# Binder design against a FeoC-domain transcriptional regulator

A tryptophan on a helix, with arginine and lysine close by, is the landmark of this site on an HTH-type FeoC domain-containing transcriptional regulator from Pseudomonadota. The binder is a 79-residue miniprotein that faces it with the first two of its three helices.

Target sequence: MTPSELRDYLKQHHQASLADLAIHFNSDPQAVKAAMHTWIRKGMASETAASSGCAKGCCECKPENITVYRWLS

Starting binder: PSKKEMRQEIDSKMLYIDQQREKNPDKISPEMERKLDSLEDEAIYVLDVLDEVEDEEKRQKAFEKYQKHYEKVIAELNN

Computed backbone of the complex, before any changes:
Amino acid sequence: MTPSELRDYLKQHHQASLADLAIHFNSDPQAVKAAMHTWIRKGMASETAASSGCAKGCCECKPENITVYRWLS
Amino acid sequence: PSKKEMRQEIDSKMLYIDQQREKNPDKISPEMERKLDSLEDEAIYVLDVLDEVEDEEKRQKAFEKYQKHYEKVIAELNN
């Protein structure tokens, strides 16, 4: 997976979790996060922790499950 | 190069810049950071041209301009 592939995916889907991106591109979440850093630094995407999305009270609150990227333009 | 090859080269070059930021932050002065930021803006522009413009000559010219600028800035970074 590459920075331009992530850009194309997010431009089309508007947002995605880190886990969704890792599954879609069959890539390590750390590699996805590294490739997204360019777009966040350029202000073209945002990264948020959706802690409220972990309502189950279980150990499913892994960083990749609660990290959400949004394409800003 | 083909559209696919141009995209691959742009991606590789953007990743190389980010690797340099991570591994060699001391090499990147505020002036160099501005040049790298300008290169990234230019890379984004070329990706937009590849996506939106069907004129092959325009695609090649935009890509070649970016390549030349990248080589100049990276030569300065590694000097």
């Amino acid at each position: 997976m590459t920075p331009s592939e992530l850009r194309d995916y997010l431009k089309q889907h508007h947002q995605a979790s880190l886990a969704d991106l890792a599954i879609h591109f069959n890539s390590d979440p750390q590699a996805v996060k590294a490739a997204m850093h360019t777009w966040i630094r350029k202000g073209m995407a945002s990264e948020t922790a959706a802690s409220s999305g972990c309502a189950k009270g279980c150990c499913e609150c892994k960083p990749e499950n609660i990290t959400v990227y949004r394409w800003l333009s | 190069p083909s559209k696919k090859e141009m995209r691959q080269e742009i991606d590789s070059k953007m990743l190389y810049i980010d690797q340099q930021r991570e591994k060699n932050p001391d090499k990147i002065s505020p002036e160099m950071e501005r040049k790298l930021d300008s290169l990234e803006d230019e890379a984004i522009y070329v990706l937009d041209v590849l996506d939106e413009v069907e004129d092959e000559e325009k695609r090649q010219k935009a890509f070649e301009k970016y390549q030349k600028h990248y080589e100049k800035v990276i030569a300065e970074l590694n000097n």

All structures and binding effects here are computed, not measured. Each candidate is built on and compared with the template, the best design so far. Edits always refer to the binder.

## 1. Glu40→Trp

Glu40, on binder helix 2, forms a salt bridge with target Arg41 and packs against Lys42. Checked in silico, Glu40→Trp looks like a downgrade. The indole lies against target Thr38, Trp39 and Lys42, but the salt bridge is gone, as is binder Asp18's bridge to Arg41. Extra packing apparently does not replace charge pairing here.

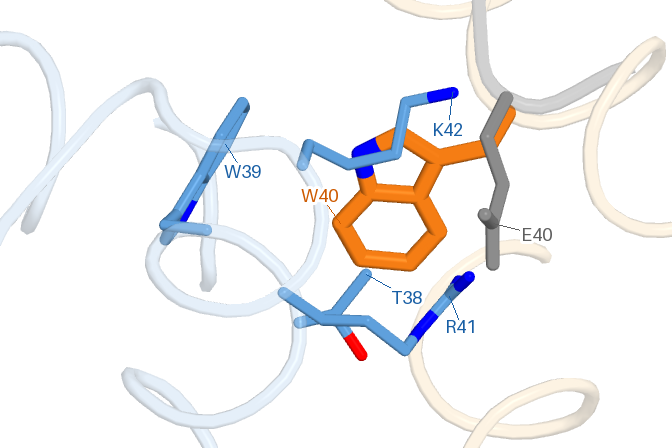
Glu40→Trp beside target Thr38, Trp39, Arg41 and Lys42, with the old side chain gray, the new one orange and the target blue. These views use one predicted model apiece and draw its polar contacts as dashes; the text goes by what most predictions agree on, which may be fewer bonds.

## 2. Leu47→Tyr + Asp48→Gln + Asp51→Tyr

Further along helix 2, Leu47 rests on target Ser4, while Asp48 and Asp51 pair with target Arg7. For this variant, predicted affinity declines. The binder adopts a different pose, with the new side chains against target Asn26, Ser27, Asp28, Gln30 and Ala31. Removing both acids may release the original anchorage, though no edit is isolated.

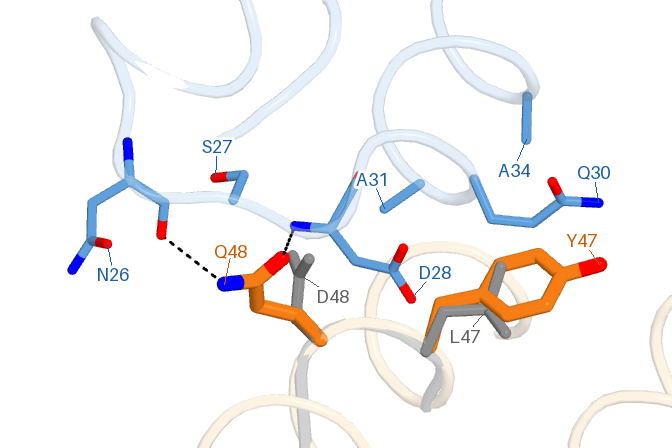
Asp48→Gln and Leu47→Tyr near target Asn26, Ser27, Asp28, Gln30 and Ala31, with the old binder overlaid on the new pose.

## 3. Asp11→Ile + Glu33→Thr + Asp41→Thr + Ile44→Gln

Asp11, on binder helix 1, hydrogen-bonds to target Thr2 and Ser4. On helix 2, Glu33 grazes target Arg41, Asp41 pairs with target Lys42, and Ile44 packs against target Trp39, Lys42 and Met44. If these edits were made, binding would probably be severely compromised. No reliable pose emerges, perhaps because polar and hydrophobic contacts are disturbed together.

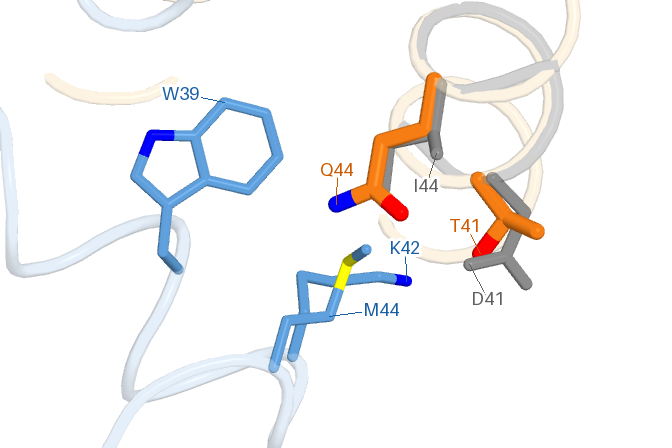
Ile44→Gln and Asp41→Thr overlaid on the template's pose, near target Trp39, Lys42 and Met44.

## 4. Asp11→Leu + Glu40→Lys + Asp41→Gly + Leu47→Phe

These edits replace the binder acids facing target Thr2, Ser4, Arg41 and Lys42, and the leucine on Ser4. With them, the predicted interaction is badly undermined. The model cannot place the binder with confidence. Lys40 would bring positive charge to a basic patch and glycine can loosen a helix, but the causes cannot be separated.

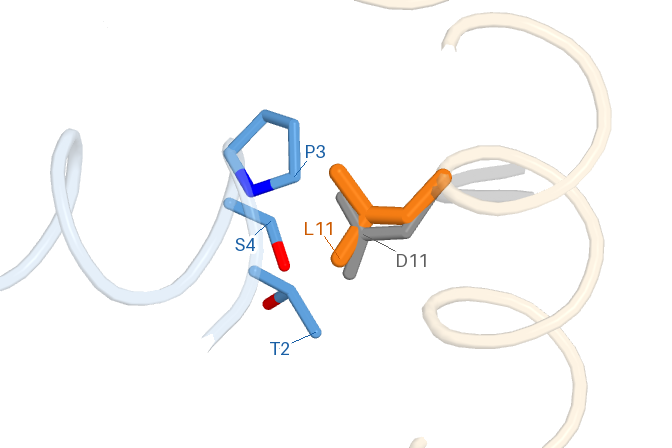
Asp11→Leu overlaid on the template's pose, near target Thr2, Pro3 and Ser4.

## 5. Leu47→Glu

This time only the binder leucine resting on target Ser4 changes. Variant Leu47→Glu shows a large loss in predicted affinity, even though the glutamate gains a salt bridge to target Arg7. The position probably needs nonpolar packing more than another acid beside binder Asp48 and Asp51.

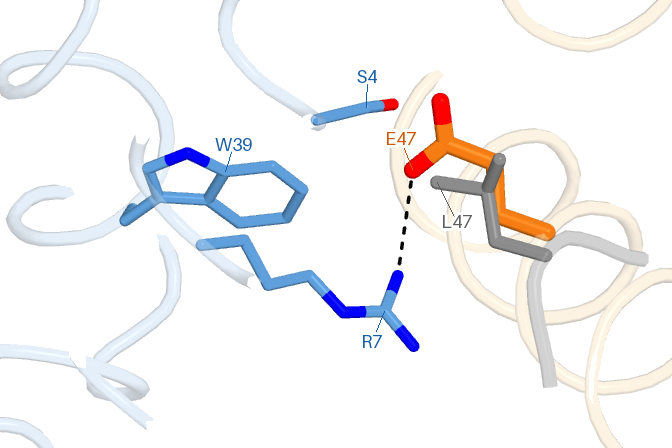
Leu47→Glu near target Ser4, Arg7 and Trp39.

## 6. Asp41→Asn

Binder Asp41 forms a salt bridge with target Lys42. With Asp41→Asn applied, binding is presumably maintained. The amide hydrogen-bonds to the same lysine and binder Glu40 picks up a salt bridge to it, which may make this charge dispensable. The template keeps Asp41.

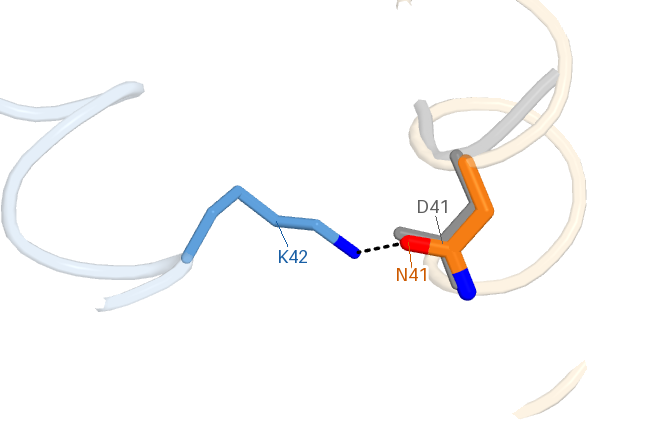
Asp41→Asn beside target Lys42.

## 7. Arg7→Leu + Arg21→Glu + Ile44→Phe

On helix 1, binder Arg7 bonds to target Ser4 and Asp8, and Arg21 sits near the like charge of target Arg41. Ile44 lies against target Trp39, Lys42 and Met44. Checked in silico, the combination looks like a major downgrade. Without a dependable pose, a lost salt bridge and crowding by phenylalanine remain only possible explanations.

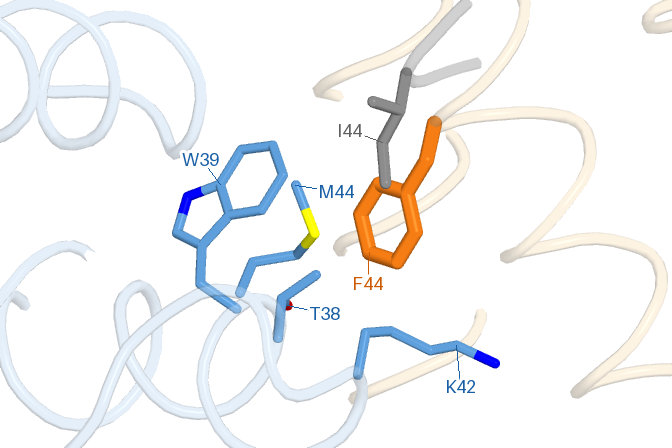
Ile44→Phe with target Thr38, Trp39, Lys42 and Met44.

## 8. Asp11→Asn

Binder Asp11 nestles against target Thr2, Pro3 and Ser4, with hydrogen bonds that include the Ser4 backbone. For the Asp11→Asn variant, predicted affinity declines sharply. The pose shifts: Asn11 bonds to the backbone of target Met1 instead, and binder Arg7 loses Ser4 and Asp8.

Asparagine is nearly the same size, so the carboxylate itself seems to matter. It suits the start of a target helix, where backbone NH groups are exposed.

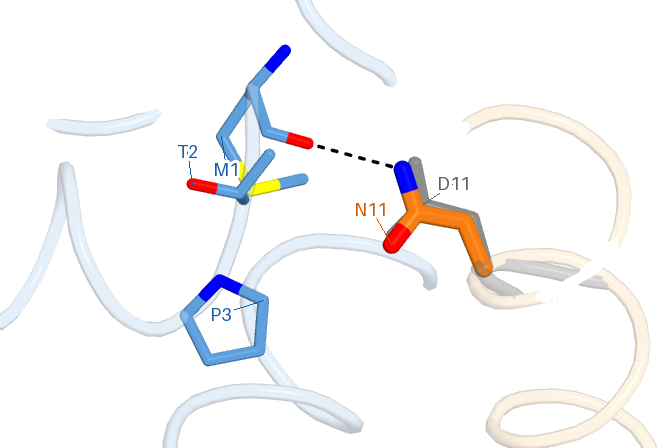
Asp11→Asn near target Met1, Thr2 and Pro3, with the old binder overlaid on the new pose.

## 9. Leu15→Phe

Leu15, a turn further along binder helix 1, packs against target Pro3. If Leu15→Phe were made, binding would probably be compromised. The ring finds no stable contact, and a new bridge from binder Asp48 to target Lys11 does not compensate. A rigid aromatic seems to fit poorly beside the proline.

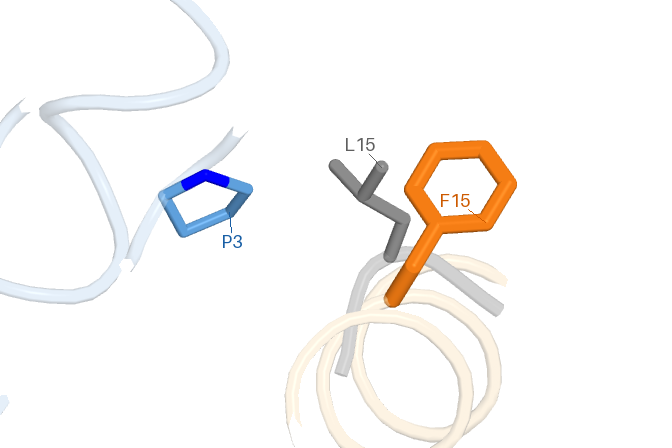
Leu15→Phe near target Pro3.

## 10. Leu15→Phe + Asp37→Asn + Asp48→Asn

Leu15 touches target Pro3, while binder Asp37 and Asp48 pair with target Lys42 and Arg7, respectively. These edits greatly undermine the predicted interaction. Phe15 again lacks a partner, and both salt bridges become neutral hydrogen bonds. The loss exceeds that of Leu15→Phe alone, suggesting that at least one of these charges helps.

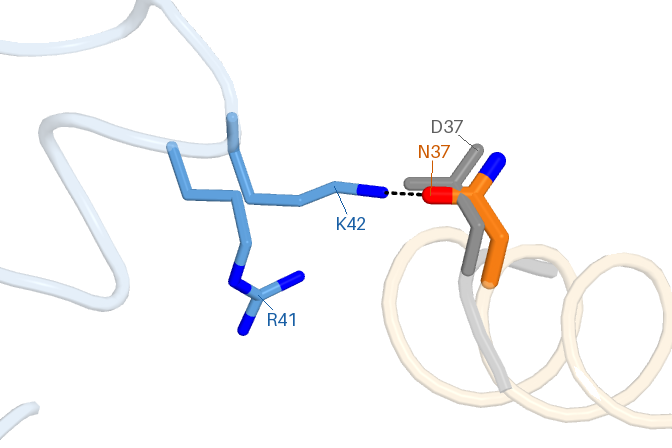
Asp37→Asn near target Arg41 and Lys42.

## 11. Asp11→Gln + Asp41→Ser + Asp48→Pro

The binder aspartates replaced here hold target Thr2 and Ser4, Lys42, and Arg7, respectively. This variant shows a steep loss in predicted affinity, and its placement is uncertain. Losing Asp11 could be enough, given candidate 8, and proline may also distort helix 2.

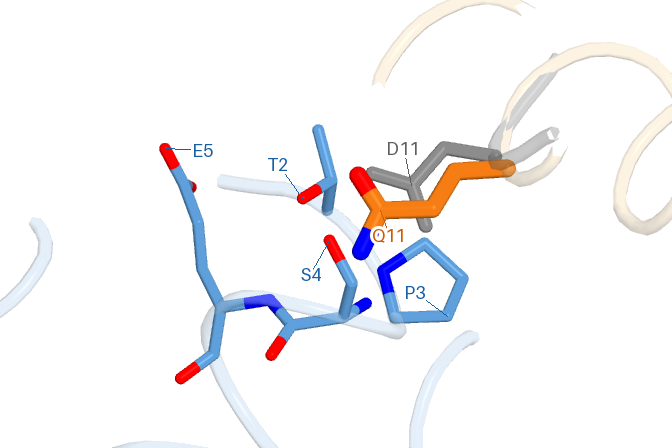
Asp11→Gln overlaid on the template's pose, near target Thr2, Pro3, Ser4 and Glu5.

## 12. Arg21→Lys + Glu40→Pro + Ile44→Lys

Binder Arg21 and Glu40 lie by target Arg41, and Ile44 covers target Trp39. With these edits applied, binding is presumably much reduced. No trustworthy pose is found. A mid-helix proline and a charge on the hydrophobic patch are both plausible causes.

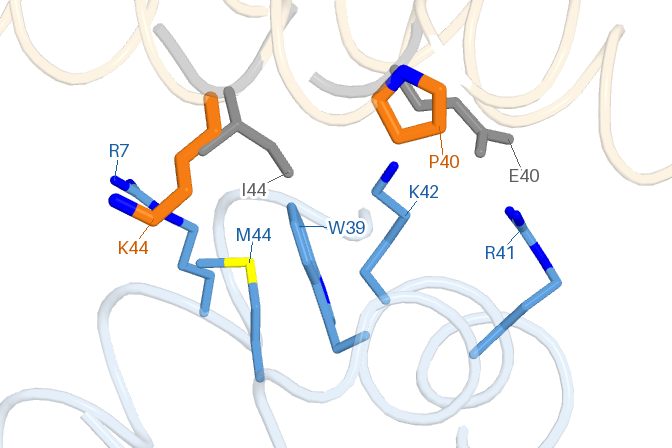
Ile44→Lys and Glu40→Pro overlaid on the template's pose, near target Arg7, Trp39, Arg41, Lys42 and Met44.

## 13. Arg7→Lys + Ile10→Ala + Leu47→Phe

Binder Arg7 engages target Ser4 and Asp8, Ile10 has no lasting target contact, and Leu47 touches Ser4. Checked in silico, this set looks like an upgrade and becomes the template.

Lys7 keeps the Asp8 salt bridge, Phe47 reaches target Arg7 and Trp39 as well as Ser4, and binder Glu40 gains a bridge to target Lys42. Broader packing by the ring is a plausible reason, but it is not tested alone, and it did not rescue candidate 4.

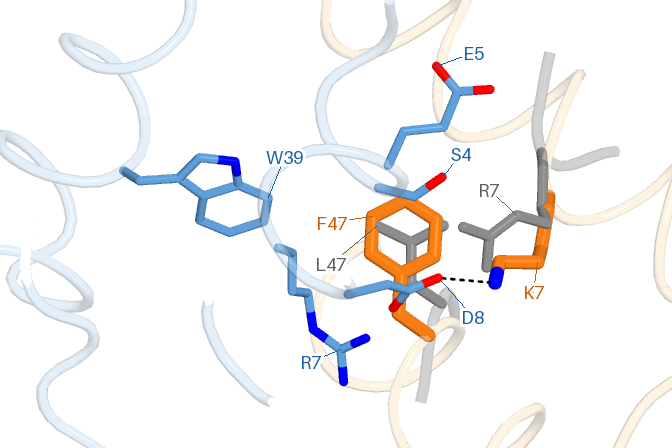
Leu47→Phe and Arg7→Lys near target Ser4, Arg7, Asp8 and Trp39.

## 14. Leu15→Met + Ile17→Val + Asp37→Ser + Gln67→Arg

Binder Leu15 rests on target Pro3, and Asp37 holds target Lys42 by a salt bridge and a backbone hydrogen bond. Ile17 and helix 3's Gln67 make no regular target contact. For this variant, predicted affinity improves, and all four edits are carried forward.

Met15 touches target Thr2 as well as Pro3, perhaps flexing where phenylalanine could not. Ser37 still hydrogen-bonds to Lys42, so a charge seems optional there. No single edit can take the credit.

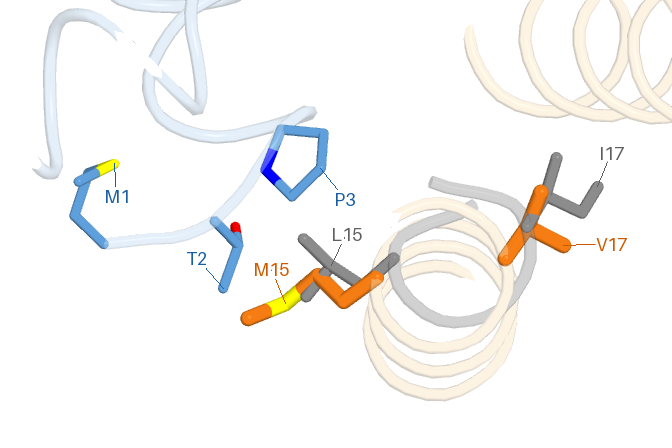
Leu15→Met and Ile17→Val near target Met1, Thr2 and Pro3.

## 15. Arg21→Tyr

Binder Arg21 places its positive charge near target Arg41. If Arg21→Tyr were made, binding would probably be weakened. Tyrosine removes the apparent repulsion and packs against Arg41, while binder Met15 loses target Thr2. These contacts do not clearly explain the decline.

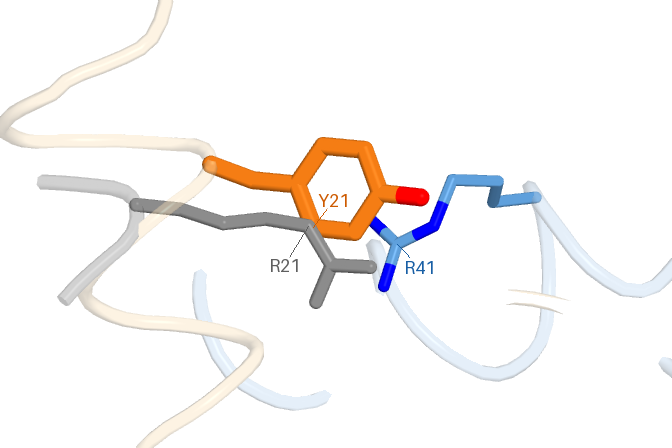
Arg21→Tyr beside target Arg41.

## 16. Asp51→Glu

In the template, binder Asp51 pairs with target Arg7 and Lys11, near the like charge of Asp8. Under Asp51→Glu, the predicted interaction is essentially undisturbed. The longer acid has the same partners, which suggests some tolerance in reach. Asp51 stays.

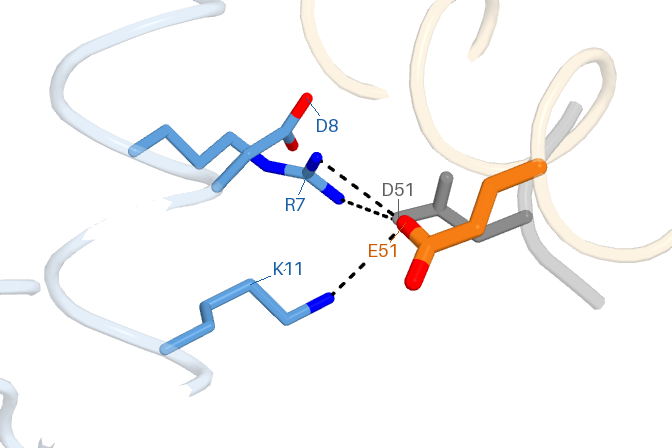
Asp51→Glu near target Arg7, Asp8 and Lys11.

## 17. Asp18→Ile

Asp18, on binder helix 1, hydrogen-bonds to target Thr38 and pairs with Arg41. Variant Asp18→Ile shows a gain in predicted affinity and becomes the template.

Isoleucine gives up both polar bonds to pack against target Ala34 and Ala35. Binder Met14 also settles onto target Thr38 and Trp39, and Arg21 onto Arg41. Covering this small nonpolar surface appears to be worth more than the salt bridge.

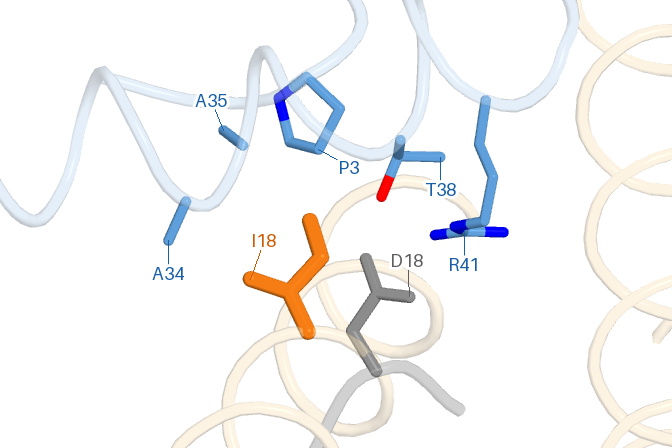
Asp18→Ile near target Pro3, Ala34, Ala35, Thr38 and Arg41.

## 18. Lys7→Arg + Arg21→His + Glu40→Ala

Binder Lys7 pairs with target Asp8, and Arg21 packs against target Arg41. Glu40 now bridges both Arg41 and Lys42 and touches Thr38. With these edits applied, binding is presumably far weaker. The restored arginine keeps the Asp8 bridge, but His21 and Ala40 only brush the target. Losing the Glu40 charge is a likely contributor, consistent with candidate 1.

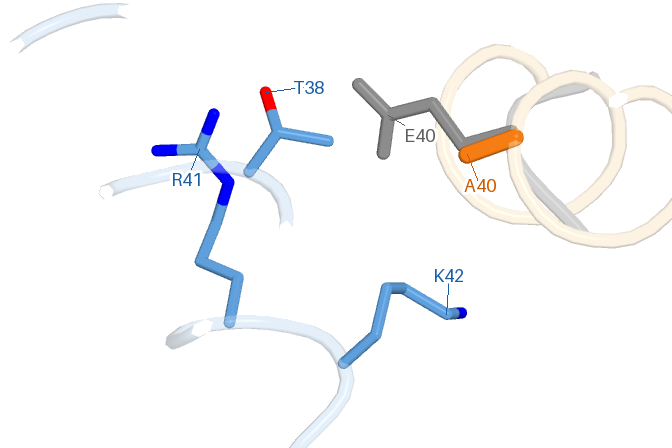
Glu40→Ala near target Thr38, Arg41 and Lys42.

## 19. Ile18→Leu + Arg21→Met + Tyr66→Phe

Binder Ile18 covers target Ala34 and Ala35, Arg21 lies along target Arg41, and Tyr66 on helix 3 has no persistent target contact. Checked in silico, this set looks like a downgrade. Met21 still packs against Arg41, but Leu18 only skims the surface and binder Met14 loses target Pro3. Isoleucine's branching may fit better, although the other edits could share the cost.

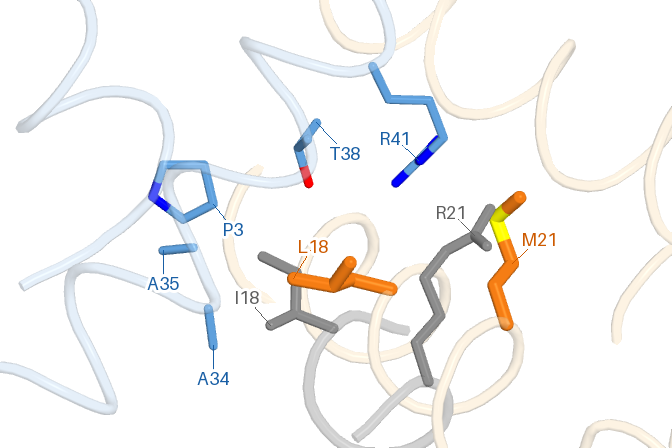
Ile18→Leu and Arg21→Met near target Pro3, Ala34, Ala35, Thr38 and Arg41.

## The resulting design

Candidate 17 is the best overall, with a confidently modelled interface and predicted binding far better than the start. It carries Arg7→Lys + Ile10→Ala + Leu15→Met + Ile17→Val + Asp18→Ile + Asp37→Ser + Leu47→Phe + Gln67→Arg.

Final binder: PSKKEMKQEADSKMMYVIQQREKNPDKISPEMERKLSSLEDEAIYVFDVLDEVEDEEKRQKAFEKYRKHYEKVIAELNN

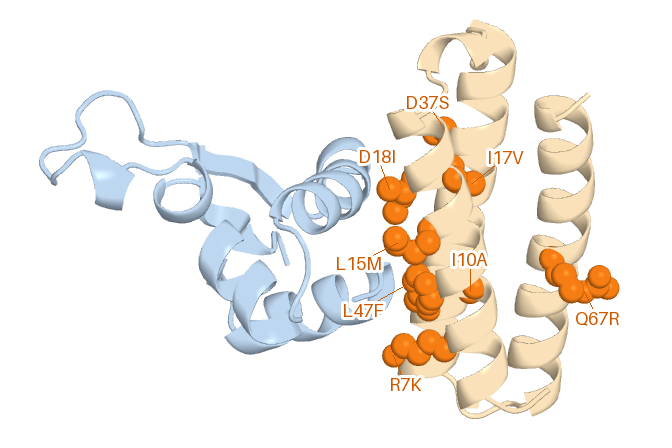
The whole final complex, with the target pale blue, the binder pale orange and side chains that differ from the start as orange spheres.

## What this target wants

The predictions favor a nonpolar center bordered by well-placed charges. Binder Met14, Ile44 and Phe47 gather around target Trp39, Met15 covers Pro3, and Ile18 covers Ala34 and Ala35. Among the adopted edits, only Asp18→Ile is shown to help on its own.

The best-supported polar anchors are binder Asp11, at target Thr2 and Ser4, and Glu40, at target Arg41 and Lys42. The favored design also keeps acids at binder positions 48 and 51 facing target Arg7, and a base at position 7 facing target Asp8. Neutral hydrogen-bonding side chains seem acceptable at binder positions 37 and 41, and either acid serves at 51.

The predictions argue against neutralizing Asp11, replacing Glu40, or putting glutamate at 47 or phenylalanine at 15. Binder Arg21 is worth keeping despite its like-charged neighbor, since no variant replacing it matches its template. Replacements of Ile44 and prolines in helix 2 also fare badly, though only alongside other edits.